The site on this target, a response regulatory domain-containing protein from Actinomycetes, poses a mixed chemical problem. It offers a broad surface rich in leucine and valine, a strand whose backbone can accept a hydrogen-bonding partner, and charged residues around the margins. A binder has to cover the grease without stranding polar groups. All structures and outcomes here are computed predictions, and none comes from an experiment.

Target sequence: MTIRVVLADDQPLVRSGLRVLMADHPDLEVVGEAATGTEAVQLVTEVAPHVAVMDIRMPGMDGIEATRLITDGPATTRVLILTTFDEDERLRRSGRGFSWPARTRGASPCAPPR

Starting binder, 74 residues: MDDEKYLKILREVIEKALEIYRELRKSEEWENIIAMIVVLRFDDDGDLVGWRIEPYNRDGEIVAEIENEDLEDQ

Computed backbone of the complex, before any changes:
């Protein structure tokens, strides 16, 4: 069983590193790459991968917005969002962190870990 | 500056996240998970000291908090 993966990161070195990682795992196959959130959403829609590995920082549409569009859309693709603790904290404090569709926050008392 | 160091760290963490992802995919919990957020923790020297994974279900709820110090020892 092969897991079809799309890589979404605007840094070519990161994408190259992830391709090397995927090559070491024969159950993973890179089926597409995107450098922007807009490209990632379009690619996921066209290719329907099992997993989209999504970096938050991309020019134009960032990974947060791209993830919302993918999870709201018709694809069954699962998103693996990569972020740093500092970036996640800054986004949460600014109010620009993750906010799934209206049902995402029923009881989310997630304090950042120390 | 440390783009190469950052890339090495990123590859290691992605590999760990994908291992967790493969295990979740074998379980029935996978069918309910739509997204996973992997949060990397670095110390002031830029060294990876931990991570957290927050799987979200179709209702938008966090179903687990898989963390943290366990992998900082790796």
């Amino acid at each position: 069983m092969t897991i079809r993966v799309v890589l979404a990161d605007d840094q070519p070195l990161v994408r190259s590193g992830l391709r090397v990682l995927m090559a070491d795992h024969p159950d993973l196959e890179v089926v597409g790459e995107a450098a922007t959130g807009t490209e990632a959403v379009q690619l996921v829609t066209e290719v329907a991968p099992h997993v989209a590995v999504m970096d938050i920082r991309m020019p134009g549409m960032d990974g947060i917005e791209a993830t919302r569009l993918i999870t709201d859309g018709p694809a069954t693709t699962r998103v693996l969002i990569l972020t740093t603790f500092d970036e996640d904290e800054r986004l949460r404090r600014s109010g620009r962190g993750f906010s799934w569709p209206a049902r995402t926050r029923g009881a989310s008392p997630c304090a950042p870990p120390r | 500056m440390d783009d190469e160091k950052y890339l090495k760290i990123l590859r290691e963490v992605i590999e760990k996240a994908l291992e967790i992802y493969r295990e979740l995919r074998k379980s029935e919990e996978w069918e309910n998970i739509i997204a996973m957020i992997v949060v990397l923790r670095f110390d002031d020297d830029g060294d990876l000291v931990g991570w957290r994974i927050e799987p979200y279900n179709r209702d938008g709820e966090i179903v687990a908090e898989i963390e943290n110090e366990d992998l900082e020892d790796q």

The minibinder lays its first helix over the target's nonpolar surface and pairs its first strand with the target's V79 to F85 stretch. Every replacement is in the binder, and each design is built on and compared with the incumbent, the best so far.

## Design 1: L40M, Y56R

L40M with Y56R is predicted to be helpful and becomes the incumbent. In the first strand, M40 keeps leucine's backbone hydrogen bonds to target T83 and F85. In the second, R56 gives up tyrosine's contact with target W100 and only grazes F98. Binder R58 leaves the like-charged target R78, which may help, although binder D59 loses a salt bridge. Neither replacement can be credited alone.

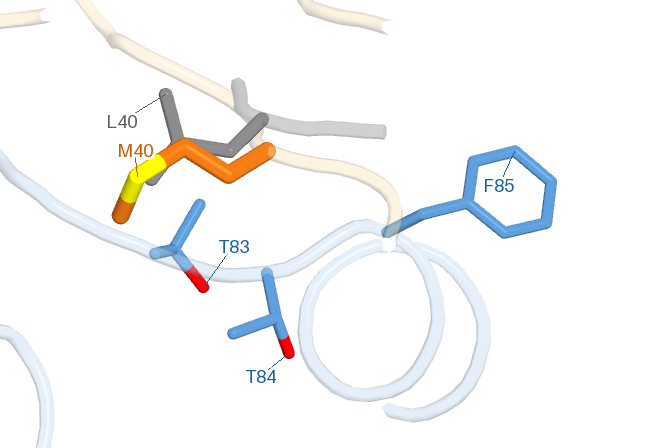
L40M beside target T83, T84 and F85, with the old side chain gray, the new one orange and target residues blue. Only one of the repeated predictions is pictured each time, with dashes for its possible hydrogen bonds; the discussion ignores those that don't recur across predictions.

## Design 2: W30A, V38A

Computed binding goes down with W30A and V38A, so the incumbent stays. Both positions keep their backbone hydrogen bonds, but loop residue 30 no longer rests against target R78, and strand residue 38 loses target L80 and L82. Backbone pairing apparently cannot make up for the missing side chains.

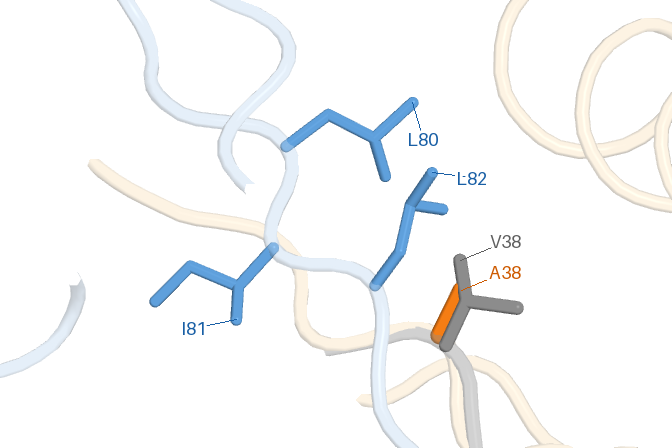
V38A with target L80, I81 and L82.

## Design 3: A17S, R58E

A17S plus R58E gives a poorer predicted binder and is dropped. S17, in the helix, still meets target L80, but brings a hydroxyl to a nonpolar spot. In the loop, E58 loses the hydrogen bonds that R58 makes to target T71 and W100. Either change could outweigh the helix contacts gained elsewhere.

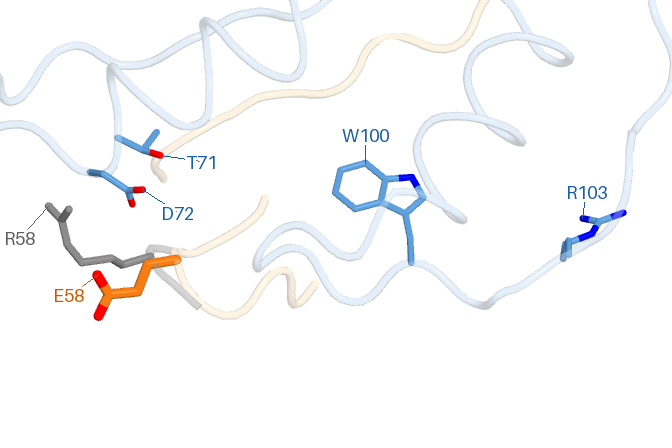
R58E with target T71, D72, W100 and R103.

## Design 4: L7M, G60S

L7M and G60S are predicted to be harmless but no improvement, and are not kept. Helix residue 7 trades target L13 for V14 and G17. Loop residue S60 hydrogen-bonds to the backbone of target F98 and touches S99 and W100, yet the added contacts bring no net gain.

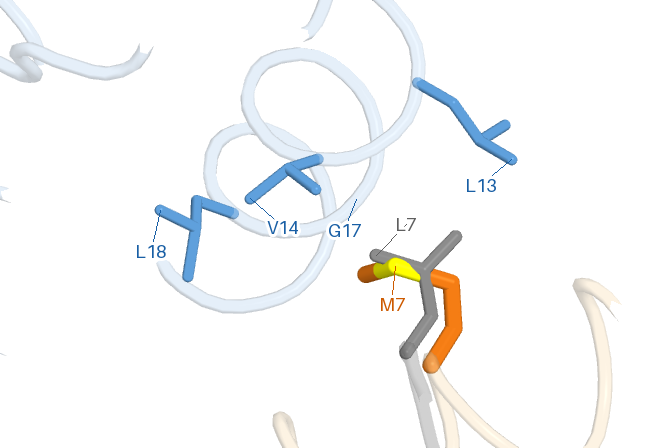
L7M with target L13, V14, G17 and L18.

## Design 5: E31H

E31H leaves computed binding about level, and the incumbent stands. Glutamate and histidine both merely brush target R78, so this loop charge seems to contribute little.

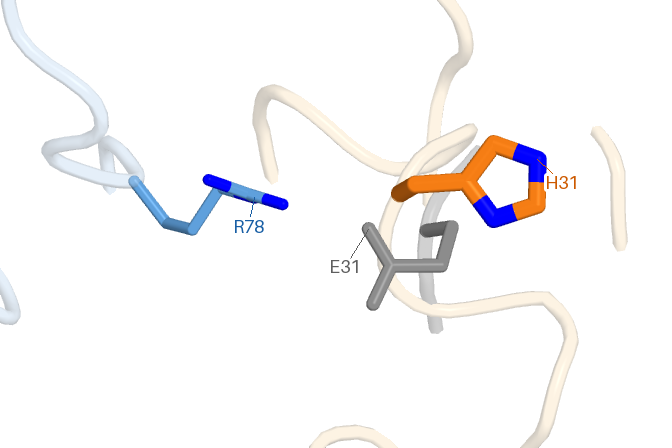
E31H near target R78.

## Design 6: W30D, D59P

The pair W30D and D59P is inferior by the score and is discarded. Aspartate might seem a natural partner for target R78, but D30 makes no lasting contact, whereas tryptophan supplies both side-chain packing and a backbone hydrogen bond. Loop residue 59 stays marginal near target W100, though proline could also strain the loop.

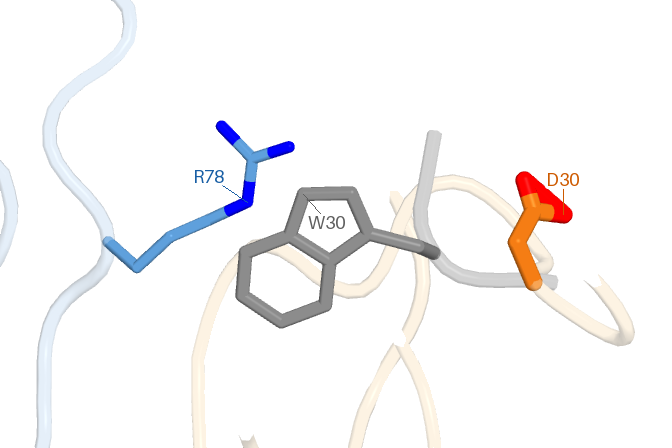
W30D near target R78.

## Design 7: R25K, R52L

Together, R25K and R52L are predicted to destabilize the complex, and neither is retained. Helix residue R25 lies against target M1, while lysine only skims I3. On the second strand, L52 forfeits the salt bridge to target D88. Escaping the like charge of target R92 does not appear to compensate.

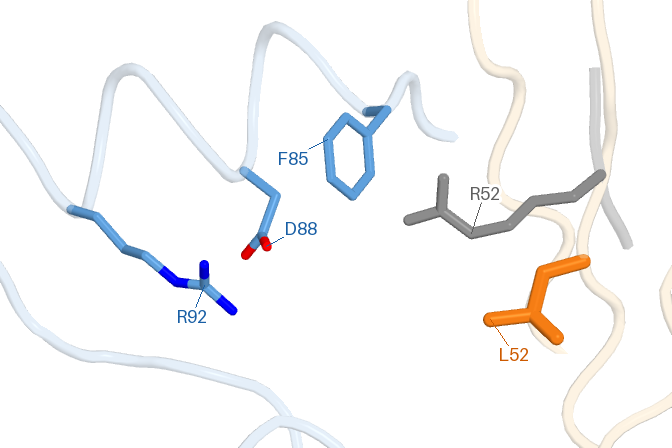
R52L with target F85, D88 and R92.

## Design 8: L18M

L18M alone makes a better predicted binder, which takes over as incumbent. This helix position keeps target L28 and now also reaches I3. The longer, flexible methionine probably fills the nonpolar space more fully than branched leucine.

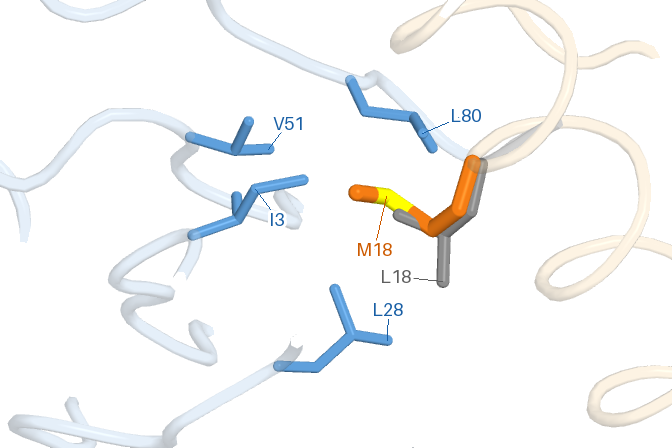
L18M with target I3, L28, V51 and L80, the old binder overlaid on the new pose.

## Design 9: L7W, M40D

With L7W and M40D, computed binding falls, and the incumbent holds. W7 touches target G17 instead of L13 and V14. D40 contacts target T84 but loses the backbone pairing with T83 and F85, and neighboring binder V39 loses its packing on those two residues. The pose shifts, which could reflect the bulky ring, the new charge or both.

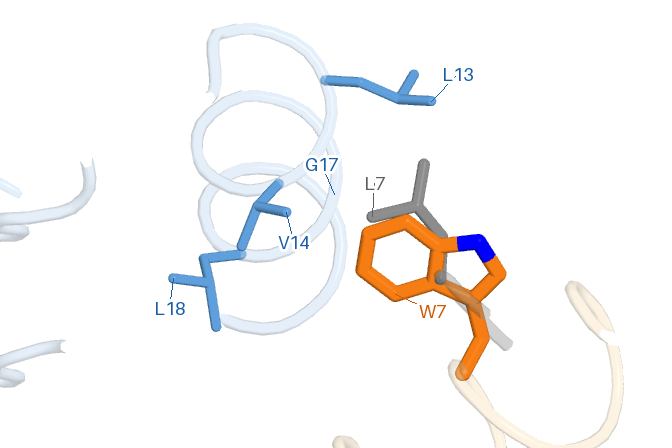
L7W with target L13, V14, G17 and L18.

## Design 10: A17L, E54D

A17L with E54D is predicted to be very harmful and is rejected. On the second strand, D54 forms a salt bridge with target R92, which E54 hardly reaches in the incumbent. L17 still touches target L80, but binder I14 loses target L82. Leucine may be too large here and push the helix away, though the pairing leaves that unproven.

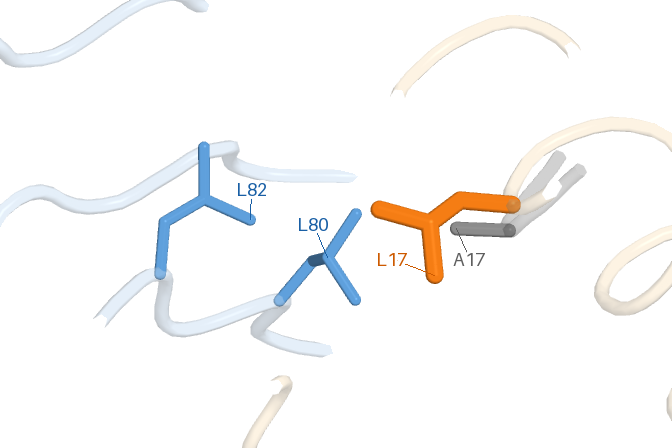
A17L with target L80 and L82.

## Design 11: M40N

M40N by itself sends computed binding sharply down and is not adopted. A hydrogen bond to the backbone of target T83 replaces the strand pairing with both T83 and F85. Leucine and methionine support that pairing, while asparagine and aspartate do not, suggesting that short polar side chains unsettle this end of the strand.

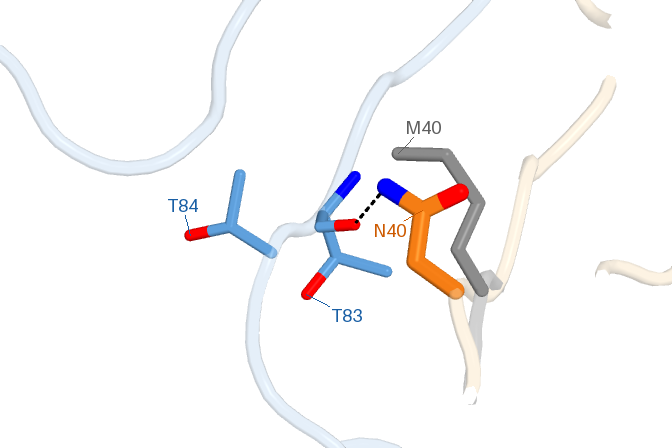
M40N with target T83 and T84.

## Design 12: I34A

I34A is superior by the score and becomes the incumbent. At the start of the first strand, alanine keeps both the contact with target T71 and the backbone bond to V79. The contacts do not explain the gain, though a methyl group may simply fit more comfortably.

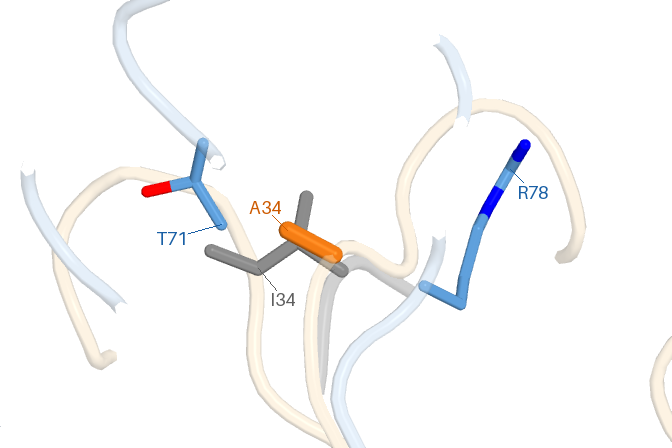
I34A with target T71 and R78.

## Design 13: L7I, I62L

L7I and I62L are predicted to stabilize the complex, and both carry forward. I7 covers target L13 and V14 as leucine does, and loop residue 62 has no persistent target contact in either form. Binder R11 gains target G17 and V20 while binder D3 loses L13, hinting that the helix settles a little differently.

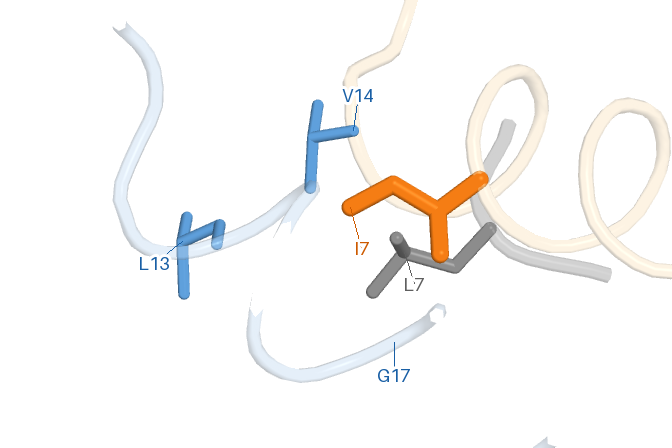
L7I with target L13, V14 and G17.

## Design 14: E31I, I66L

Combining E31I and I66L yields a poorer predicted binder, leaving the incumbent in place. Residue 31 still only grazes target R78, and loop residue 66 stays clear of the target. Binder A35 loses its packing against target V79, but the replacements' own contacts offer no explanation.

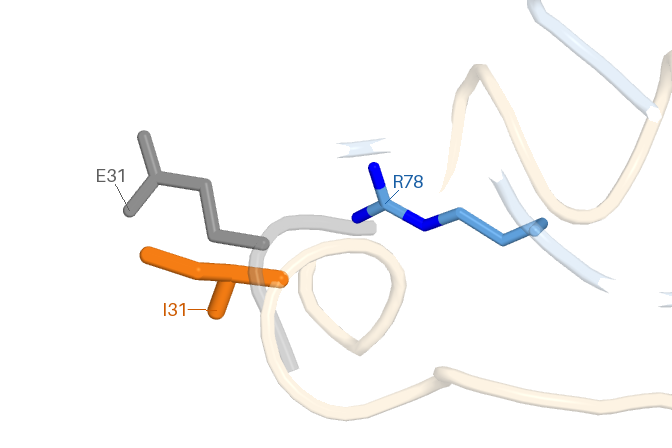
E31I near target R78.

## Design 15: I37L

I37L is predicted to be roughly neutral and is not carried forward. The strand side chain exchanges target W100 for I81, and binder M18 picks up target V51. This looks like an even trade of nonpolar contacts.

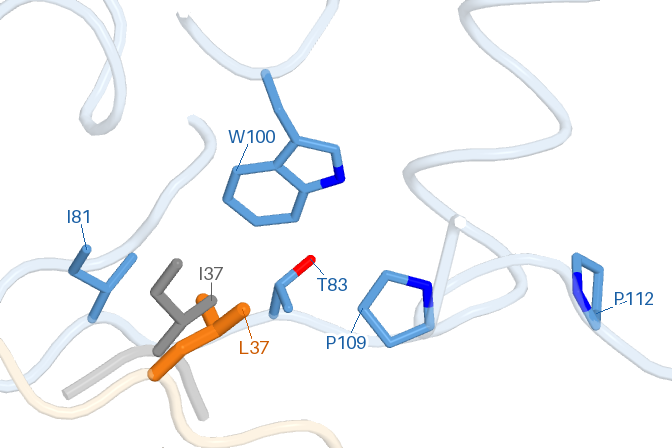
I37L with target I81, T83, W100, P109 and P112.

## Design 16: D3M, A35V

Computed binding goes up with D3M and A35V, making this the incumbent. Near the start of the helix, methionine settles against target L13, which aspartate scarcely touches. V35, a good strand former, reaches target I81 and F98 in place of alanine's V79. Binder R58 also gains a salt bridge to target D72, while binder R11 loses V20. Better nonpolar coverage at either position is a plausible cause.

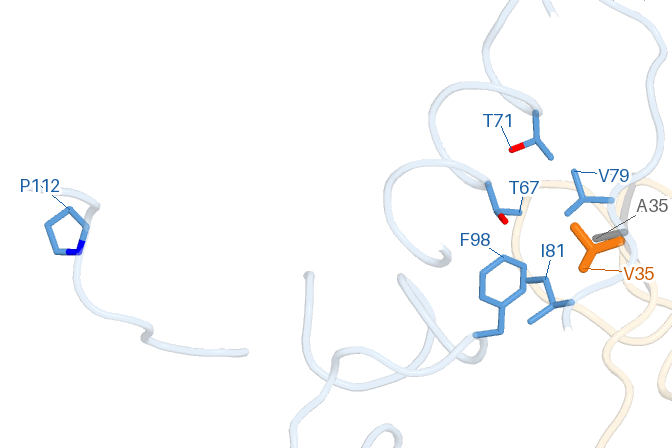
A35V with target T67, T71, V79, I81, F98 and P112.

## Design 17: L10R, A34G

L10R with A34G is far inferior by the score and is set aside. In the helix, R10 forms salt bridges with target D9 and D55 and keeps L82, but loses L18. Partly burying a charge may cost more than the bridges repay. G34 keeps its backbone bond to target V79 but loses T71 and may loosen the strand, so the blame cannot be divided.

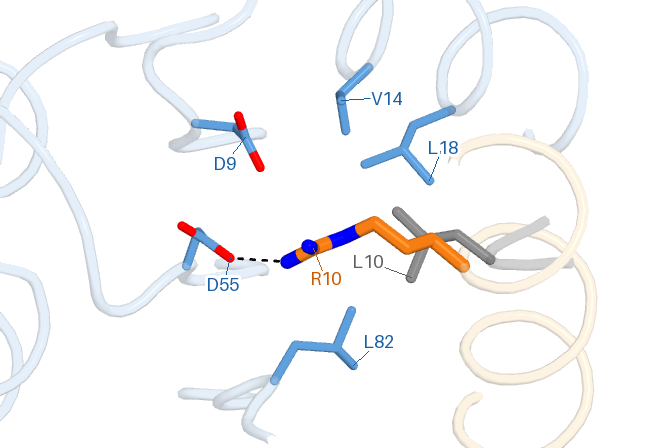
L10R with target D9, V14, L18, D55 and L82.

## Design 18: R25E

R25E alone is predicted to be strongly destabilizing, and the incumbent remains. Arginine lies along target M1, which glutamate hardly reaches, and small gains elsewhere do not rescue it. Lysine also loses this contact, so arginine's reach may matter, though one contact hardly explains so large a drop.

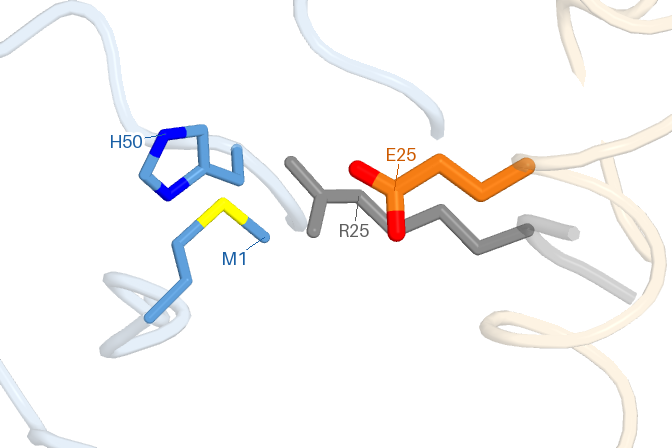
R25E with target M1 and H50.

## The final design

Design 16 is the best overall, a far better predicted binder than the start, with a confidently modelled interface. It carries D3M, L7I, L18M, I34A, A35V, L40M, Y56R and I62L.

Final sequence: MDMEKYIKILREVIEKAMEIYRELRKSEEWENIAVMIVVMRFDDDGDLVGWRIEPRNRDGELVAEIENEDLEDQ

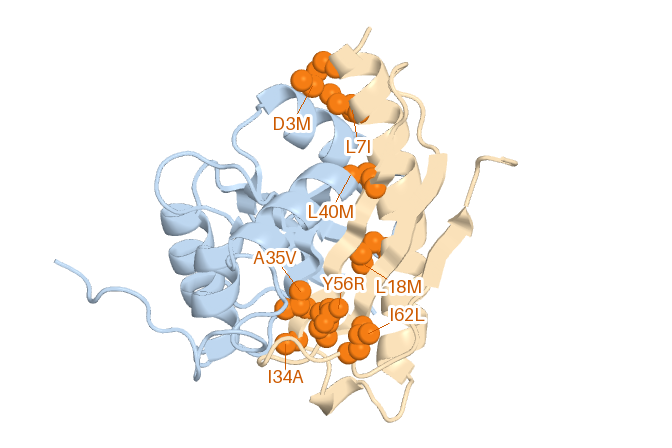
The final complex, with the target pale blue, the binder pale orange and side chains that differ from the start as orange spheres.

The predictions favor a nonpolar helix face, with binder M3, I7, L10, I14, M18 and Y21 covering the target from L13 and V14 across to I3 and V51. They also favor unbroken pairing of binder residues 34 to 40 with target V79 to F85, using alanine at 34, valine at 35 and 38, isoleucine or leucine at 37, and methionine at 40. Around that core, the favored design keeps A17 small, W30 against target R78, R25 against target M1, and salt bridges from binder R22, R52 and R58 to target D27, D88 and D72.

The clearest things to avoid are a short polar residue at 40 and glutamate at 25. On the weaker evidence of paired replacements, the predictions also discourage bulk at 7 or 17, charge at 10, and trimming 30 or 38. An added salt bridge is no guarantee of better predicted binding.